# Shaping a minibinder for the helical face of a hemerythrin-like protein

A leucine exposed among charged side chains was the most distinctive residue of this site. It lay near a tyrosine and a phenylalanine on the helices of the target, a hemerythrin-like domain-containing protein from Rhodospirillales. The 93-residue minibinder met these helices with a set of strands and their connecting loops.

Target sequence: MNFVEWTADMSVGSNALDDHHKMIIDCLNALHPMLESDAPEAKVLAVMAKLEDFVLVHFSEEERDMKQAGYPDWREHKKLHDEMYDVVFSLKSDIERGEKVDAQRLFQLIQNWLVTHILGEDRKYVPFLTSHTAKPVGQWKRSNGRDC

Starting binder: QPISYSSEGLNDEDMRIFRAFLREIQRRVPRARIIAKGVKSGGNLVILFKVDHEIVLFIRENGKWISLNEPDDEPLSIESMAEMVVRAVERNR

Structure prediction before any mutation:
Amino acid sequence: MNFVEWTADMSVGSNALDDHHKMIIDCLNALHPMLESDAPEAKVLAVMAKLEDFVLVHFSEEERDMKQAGYPDWREHKKLHDEMYDVVFSLKSDIERGEKVDAQRLFQLIQNWLVTHILGEDRKYVPFLTSHTAKPVGQWKRSNGRDC
Amino acid sequence: QPISYSSEGLNDEDMRIFRAFLREIQRRVPRARIIAKGVKSGGNLVILFKVDHEIVLFIRENGKWISLNEPDDEPLSIESMAEMVVRAVERNR
């Protein structure tokens, strides 16, 4: 199973949303080897707690931005987020119960979903976010890294 | 049965607001299984309620509430937002 790498074609033209994607990717890449090893449960749960928070922050801000920008399908996009958040809660539960095989399966689902969602569904709202108050050209930039 | 909740990293004001919200929901649906989570991001308080598979989300930004489940036709209060959570409980019975 490959680690996720941020690439420029994942940008949605918002530094804040791009930074959220990078932080979630960093958490997933940190969690991946822990689920395949004998990492202490407390360390795994600490990374999991950060993932949960970053996902909540990201989904809520993305949905707010879509709603305020008038993206007509923001509710349908939110339904996809709600389904994935349920998977994130289930992953946490499997980790807490020591269900390693189930946790690895849910982790792969989240990882594959994230990349597909960013490159697919997130593209649809980009024209709406770049209206009226768009920042100057070249505002996308690599953020300072944050570890999980 | 109290609501299951998490709120790491909230300052005292955000925590007071979050607890007022939880208290209102607990009063209206004391037996409902609800997961609640509060997170601070960029100066905004984000509150999630999970009722079965349904997610109800609110953001407090610049002293005002935004619902991510309903159009913003009217100002929101803790009471009106709690009503949205109660309706989610009723839909998932």

Target Leu56, Tyr85 and Phe89 offered a nonpolar patch, bordered by the acids Glu52, Asp53, Asp82 and Asp86. Further along, the target presented Ser60, Glu63, Arg64 and Lys67. Each variant was compared with the parent sequence, meaning the best design up to that point. All structures and outcomes here were predicted by computer, and none was tested experimentally.

## 1. L68E+N69T

Both changes fell in a binder loop, where Leu68 rested against target Ser60, Glu63 and Arg64, and Asn69 grazed target Arg75 and Lys78. With L68E+N69T, predicted binding went down sharply.

No reliable bound arrangement emerged. A glutamate beside target Glu63 could have replaced nonpolar contact with repulsion, but the effects of the two changes could not be separated.

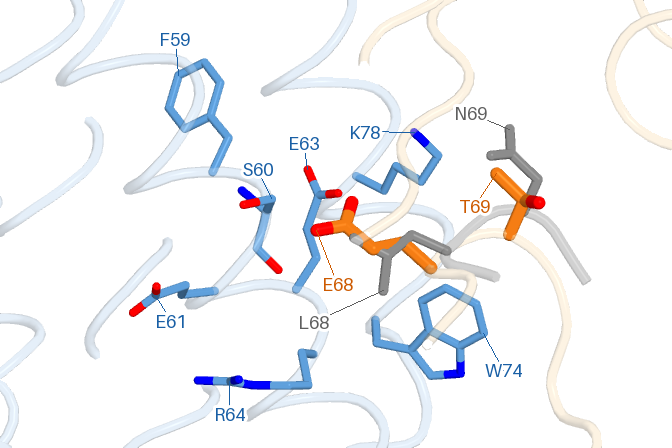
L68E+N69T near target Ser60, Glu63, Arg64 and Lys78, with old side chains in gray, new ones in orange and target residues in blue. Only one of the repeated predictions is pictured each time, with dashes for its possible hydrogen bonds; the text counts only contacts that most of the models share.

## 2. L48I

Leu48, on the binder's third strand, lay against target Leu56, Tyr85 and Phe89. L48I made predicted binding much weaker.

The binder could no longer be placed with confidence. Isoleucine is as large as leucine but branches closer to the backbone, so this patch probably required a particular shape as well as nonpolar character.

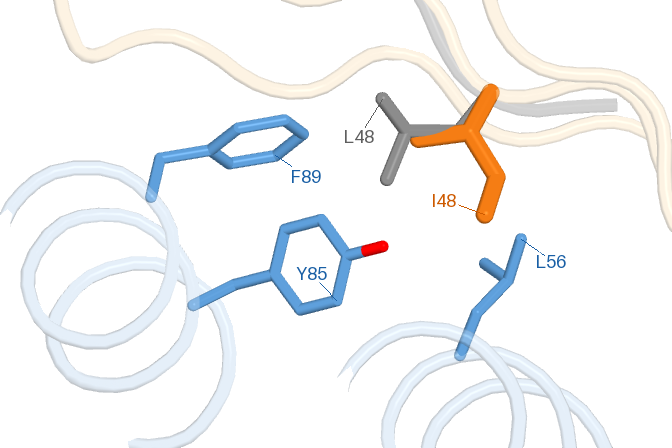
L48I, laid onto the parent's pose, with target Leu56, Tyr85 and Phe89.

## 3. S41G

Ser41, on the binder's second strand, touched target Val57. With S41G made, recognition of the target was predicted to improve, and this variant became the parent sequence.

Gly41 only brushed target Val57 and Glu61. Elsewhere, binder Val39, Val46 and His53 gained packing against target Asp53, Ser60 and Asp86, respectively, while binder Leu48 lost touch with target Phe89. Removing the side chain may have let the strands settle differently on the helices.

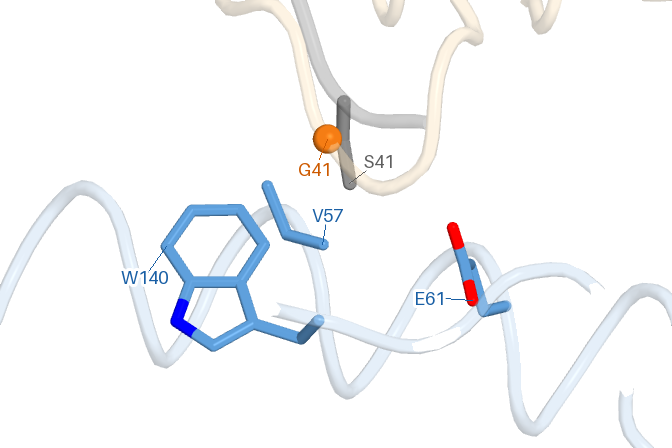
S41G with target Val57, Glu61 and Trp140.

## 4. I55E

In the parent sequence, Ile55 on the fourth strand leaned on target Asp82. As a result of I55E, much of the predicted affinity was lost.

The model gave no dependable complex. The likely cause was a new negative charge facing target Asp82, with Asp86 nearby.

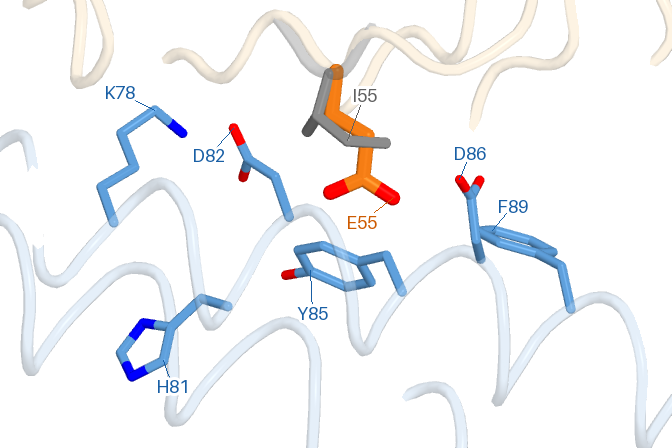
I55E, laid onto the parent's pose, with target Asp82, Tyr85 and Asp86.

## 5. I55Y+E61H

Along the fourth strand, binder Ile55 contacted target Asp82, and binder Glu61 formed a salt bridge with target Arg64. The binder with I55Y+E61H was expected to bind far less avidly than the parent sequence.

Its position on the target was uncertain. The tyrosine ring may have crowded the interface, the histidine may have given up a useful charge pair, or both.

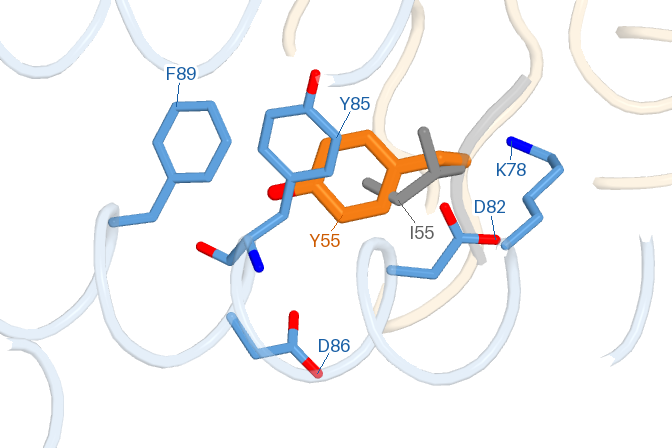
I55Y, laid onto the parent's pose, with target Asp82, Tyr85 and Phe89.

## 6. E8S+R93Q

Neither Glu8, on the binder's first strand, nor Arg93, at its C terminus, had a lasting contact with the target. With E8S+R93Q, predicted binding went up, and both changes were carried forward.

Ser8 formed a hydrogen bond to target Asp53, against which binder Lys37 no longer packed. Gln93 made no steady contact. Replacing an acid with a hydroxyl near an acidic patch was a plausible explanation, although neither change was tried alone.

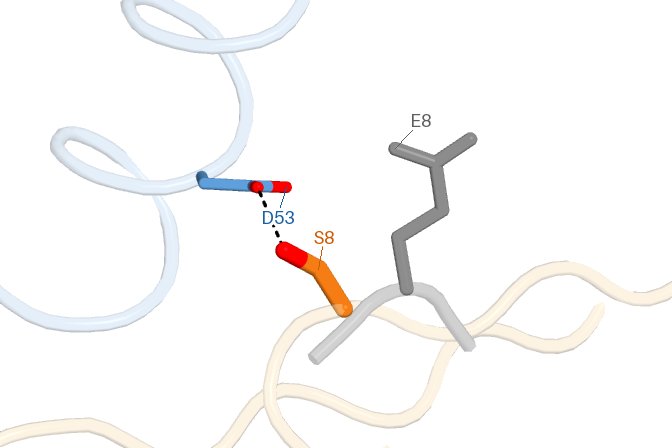
E8S with target Asp53.

## 7. S67A

Ser67, on the binder's fifth strand, made a backbone hydrogen bond to target Lys67. S67A made computed binding stronger and joined the parent sequence.

Alanine kept that bond, while binder Ile55 regained contact with target Tyr85 and binder Leu57 reached target Ser60. The benefit was probably indirect, with the methyl group helping the neighboring strand to seat.

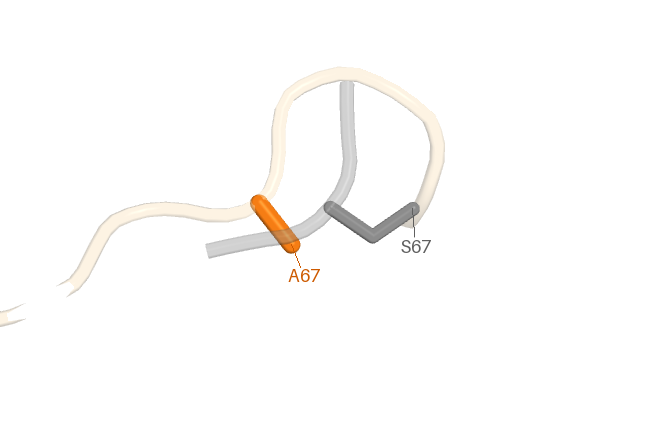
S67A, with no target residue close enough to be drawn.

## 8. E70M

Binder Glu70, in the loop after the fifth strand, also held target Lys67 through a backbone hydrogen bond. With E70M made, recognition was predicted to deteriorate.

Methionine preserved the bond, so the contacts did not explain the loss. The acid may have supplied longer-range attraction to this basic part of the target.

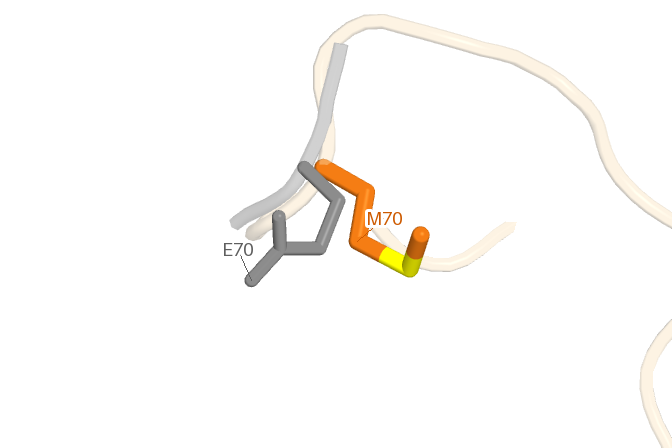
E70M, with no target residue near enough to show.

## 9. N69I

Asn69, in the same binder loop, made only glancing contact with target Arg75 and Lys78. As a result of N69I, modelled affinity fell steeply.

Ile69 found no stable partner. Binder Pro71 met target Arg75, and binder Lys37 came near the like charge of target Lys92. Such a distant effect suggested a shifted binder, perhaps because asparagine had supported a loop shape that suited branched residues poorly. The threonine in variant 1 could have posed the same problem.

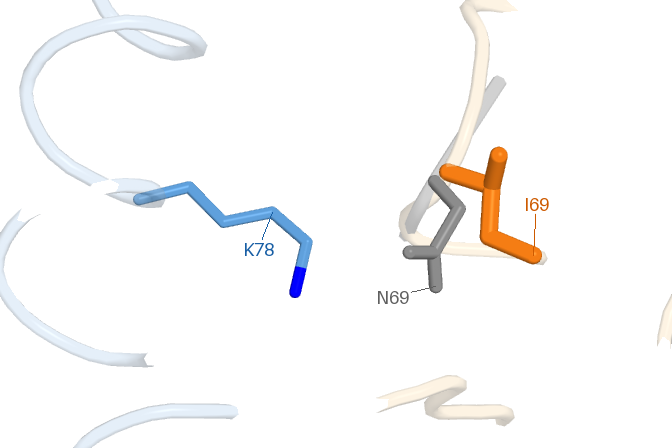
N69I with target Lys78.

## 10. I55N+L68D

Binder Ile55 sat against target Asp82 and Tyr85, and binder Leu68 against target Ser60, Glu63 and Arg64. The binder with I55N+L68D was expected to bind less avidly than the parent sequence.

Asn55 kept target Asp82 and made a backbone hydrogen bond to Lys78, but lost Tyr85. Asp68 turned to target Trp74 and formed a salt bridge with Arg75. Among other losses, binder Val39 left target Leu56, and binder Glu70 released target Lys67. The new polar contacts apparently did not repay what was given up.

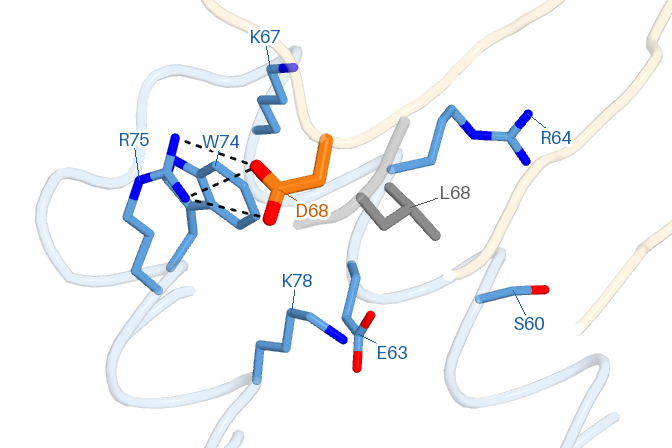
L68D with target Ser60, Glu63, Arg64, Trp74 and Arg75.

## 11. G42Q

Gly42, in a binder loop, skimmed the target loop of Gly138, Gln139 and Trp140. With G42Q, predicted binding stayed about where it was, and the parent sequence was retained.

Gln42 made only light contact with target His20, Glu61 and Trp140. This edge seemed to have room for a side chain without rewarding it.

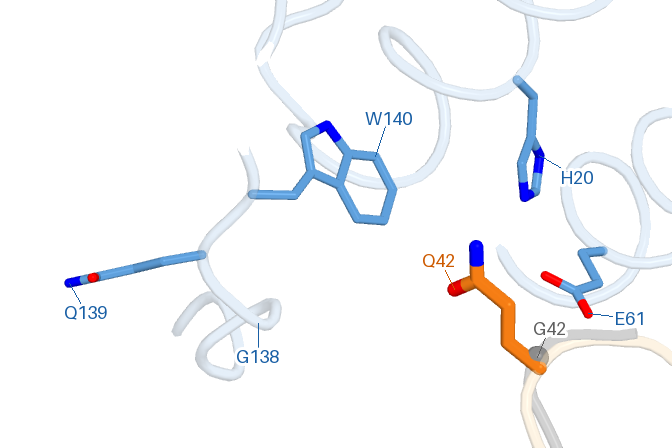
G42Q with target His20, Glu61, Gln139 and Trp140.

## 12. P71E

Binder Pro71 lay in a loop at the fringe of target Lys67, Trp74 and Arg75. P71E made modelled binding essentially no different and was not kept.

Glu71 formed no persistent contact, despite the basic residues in the area. This position probably contributed little to the interface.

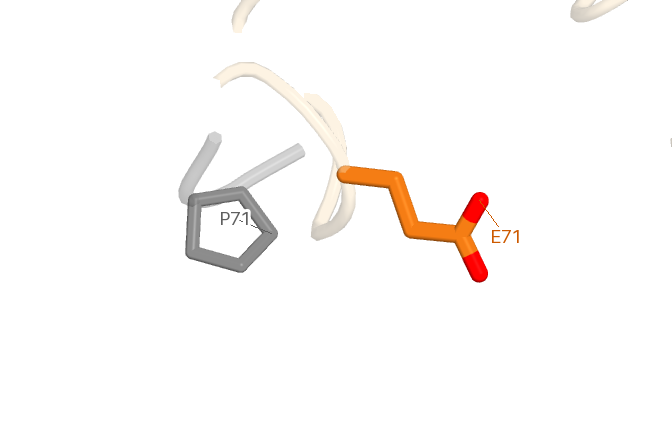
P71E, with the parent laid onto the new pose and no target residue close enough to be drawn.

## 13. L48F+L68N

Binder Leu48 covered target Leu56 and Tyr85, while binder Leu68 lay on target Ser60, Glu63 and Arg64. With L48F+L68N made, recognition was predicted to deteriorate severely.

Phe48 kept target Leu56 but lost Tyr85, and Asn68 hydrogen-bonded to target Glu63 and the backbone of Ser60. Binder Lys37 and Val39 lost their packing on target Glu52 and Leu56, and binder Asn44 lost its hydrogen bond to target Glu61. Either an oversized ring or a polar replacement for leucine could have disturbed the fit.

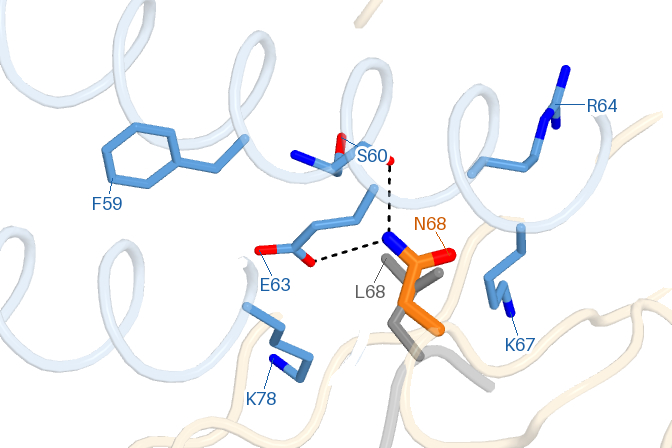
L68N with target Ser60, Glu63 and Arg64.

## 14. L57T

Leu57, on the binder's fourth strand, touched target Ser60. As a result of L57T, predicted affinity was neither appreciably gained nor lost, so leucine stayed.

Thr57 hydrogen-bonded to target Lys78, which binder Leu68 now also contacted. These gains may have balanced the lost packing.

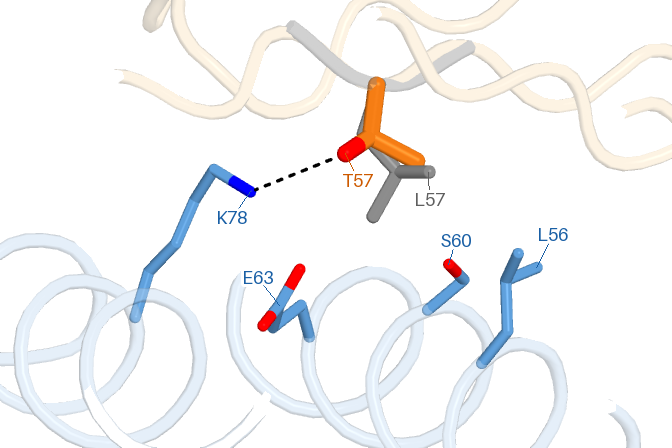
L57T with target Leu56, Ser60, Glu63 and Lys78.

## 15. G42R+A67S

Binder Gly42 lightly touched the target loop around Gln139, and binder Ala67 bonded through its backbone to target Lys67. The binder with G42R+A67S was expected to bind less avidly than the parent sequence.

Arg42 reached target Ala16 and made a backbone hydrogen bond to target Glu61. Ser67 kept the bond to target Lys67, which gained a salt bridge from binder Asp72. Because A67S reversed the favorable change of variant 7, it probably contributed to the loss, while the arginine's share remained unknown.

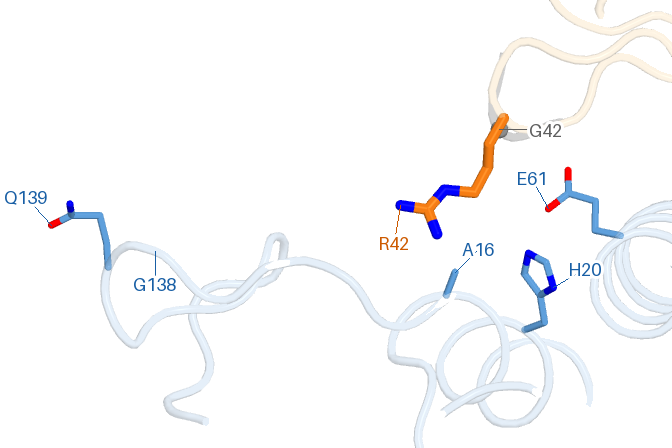
G42R with target Ala16, His20, Glu61 and Gln139.

## 16. K50L

Lys50, on the binder's third strand, lay along target Asp86 and Phe89 and formed a salt bridge with the aspartate. K50L made predicted binding weaker.

Leu50 retained only the contact with Phe89. Lysine probably suited this boundary because its hydrocarbon stem could cover the ring while its charged tip paired with the acid.

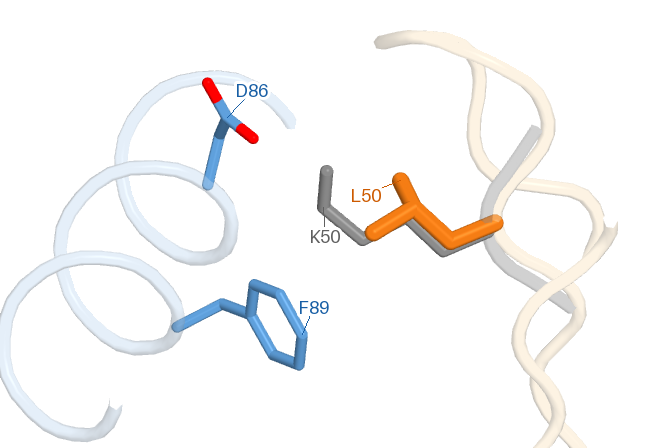
K50L with target Asp86 and Phe89.

## What the predictions favored

The best design carried E8S+S41G+S67A+R93Q. It had a confidently modelled interface and was predicted to bind far better than the start.

Final binder: QPISYSSSGLNDEDMRIFRAFLREIQRRVPRARIIAKGVKGGGNLVILFKVDHEIVLFIRENGKWIALNEPDDEPLSIESMAEMVVRAVERNQ

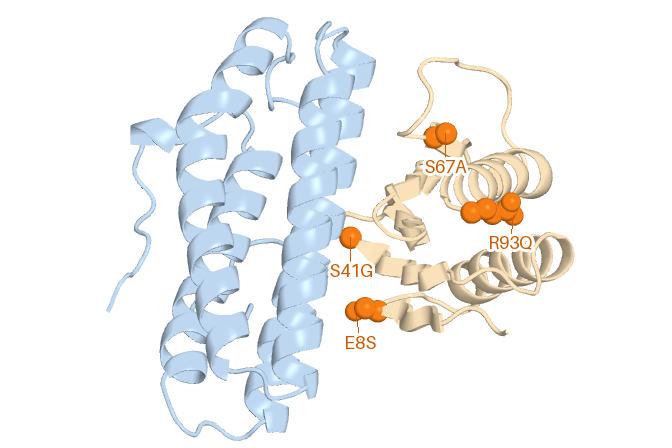
The final complex, with the target in pale blue, the binder in pale orange and side chains that differ from the start as orange spheres.

The predictions favored nonpolar side chains of the proper shape at the center: binder Leu48 against target Leu56 and Tyr85, and binder Ile55 against target Asp82 and Tyr85. Binder Val39 and Val46 also covered target Leu56, though neither was varied. Leucine appeared preferred at binder position 68, facing target Ser60, Glu63 and Arg64, but it was only ever replaced alongside another change.

Around this center, the favored design answered the target's acids with basic or hydrogen-bonding groups, notably binder Lys50 at Asp86 and binder Lys37 and Ser8 at Asp53. Binder Glu61 paired with target Arg64. Small residues were preferred at binder positions 41 and 67, and binder Asn69 and Glu70 mattered more than their side-chain contacts suggested. Binder positions 42, 57 and 71 each tolerated a polar replacement without gain.

The predictions argued against placing an acid at binder position 55, swapping Leu48 even for its isomer, or making positions 50, 69 and 70 nonpolar. Variants that traded central packing for new hydrogen bonds or salt bridges also fared worse, so the models favored preserving the fit over adding polar contacts.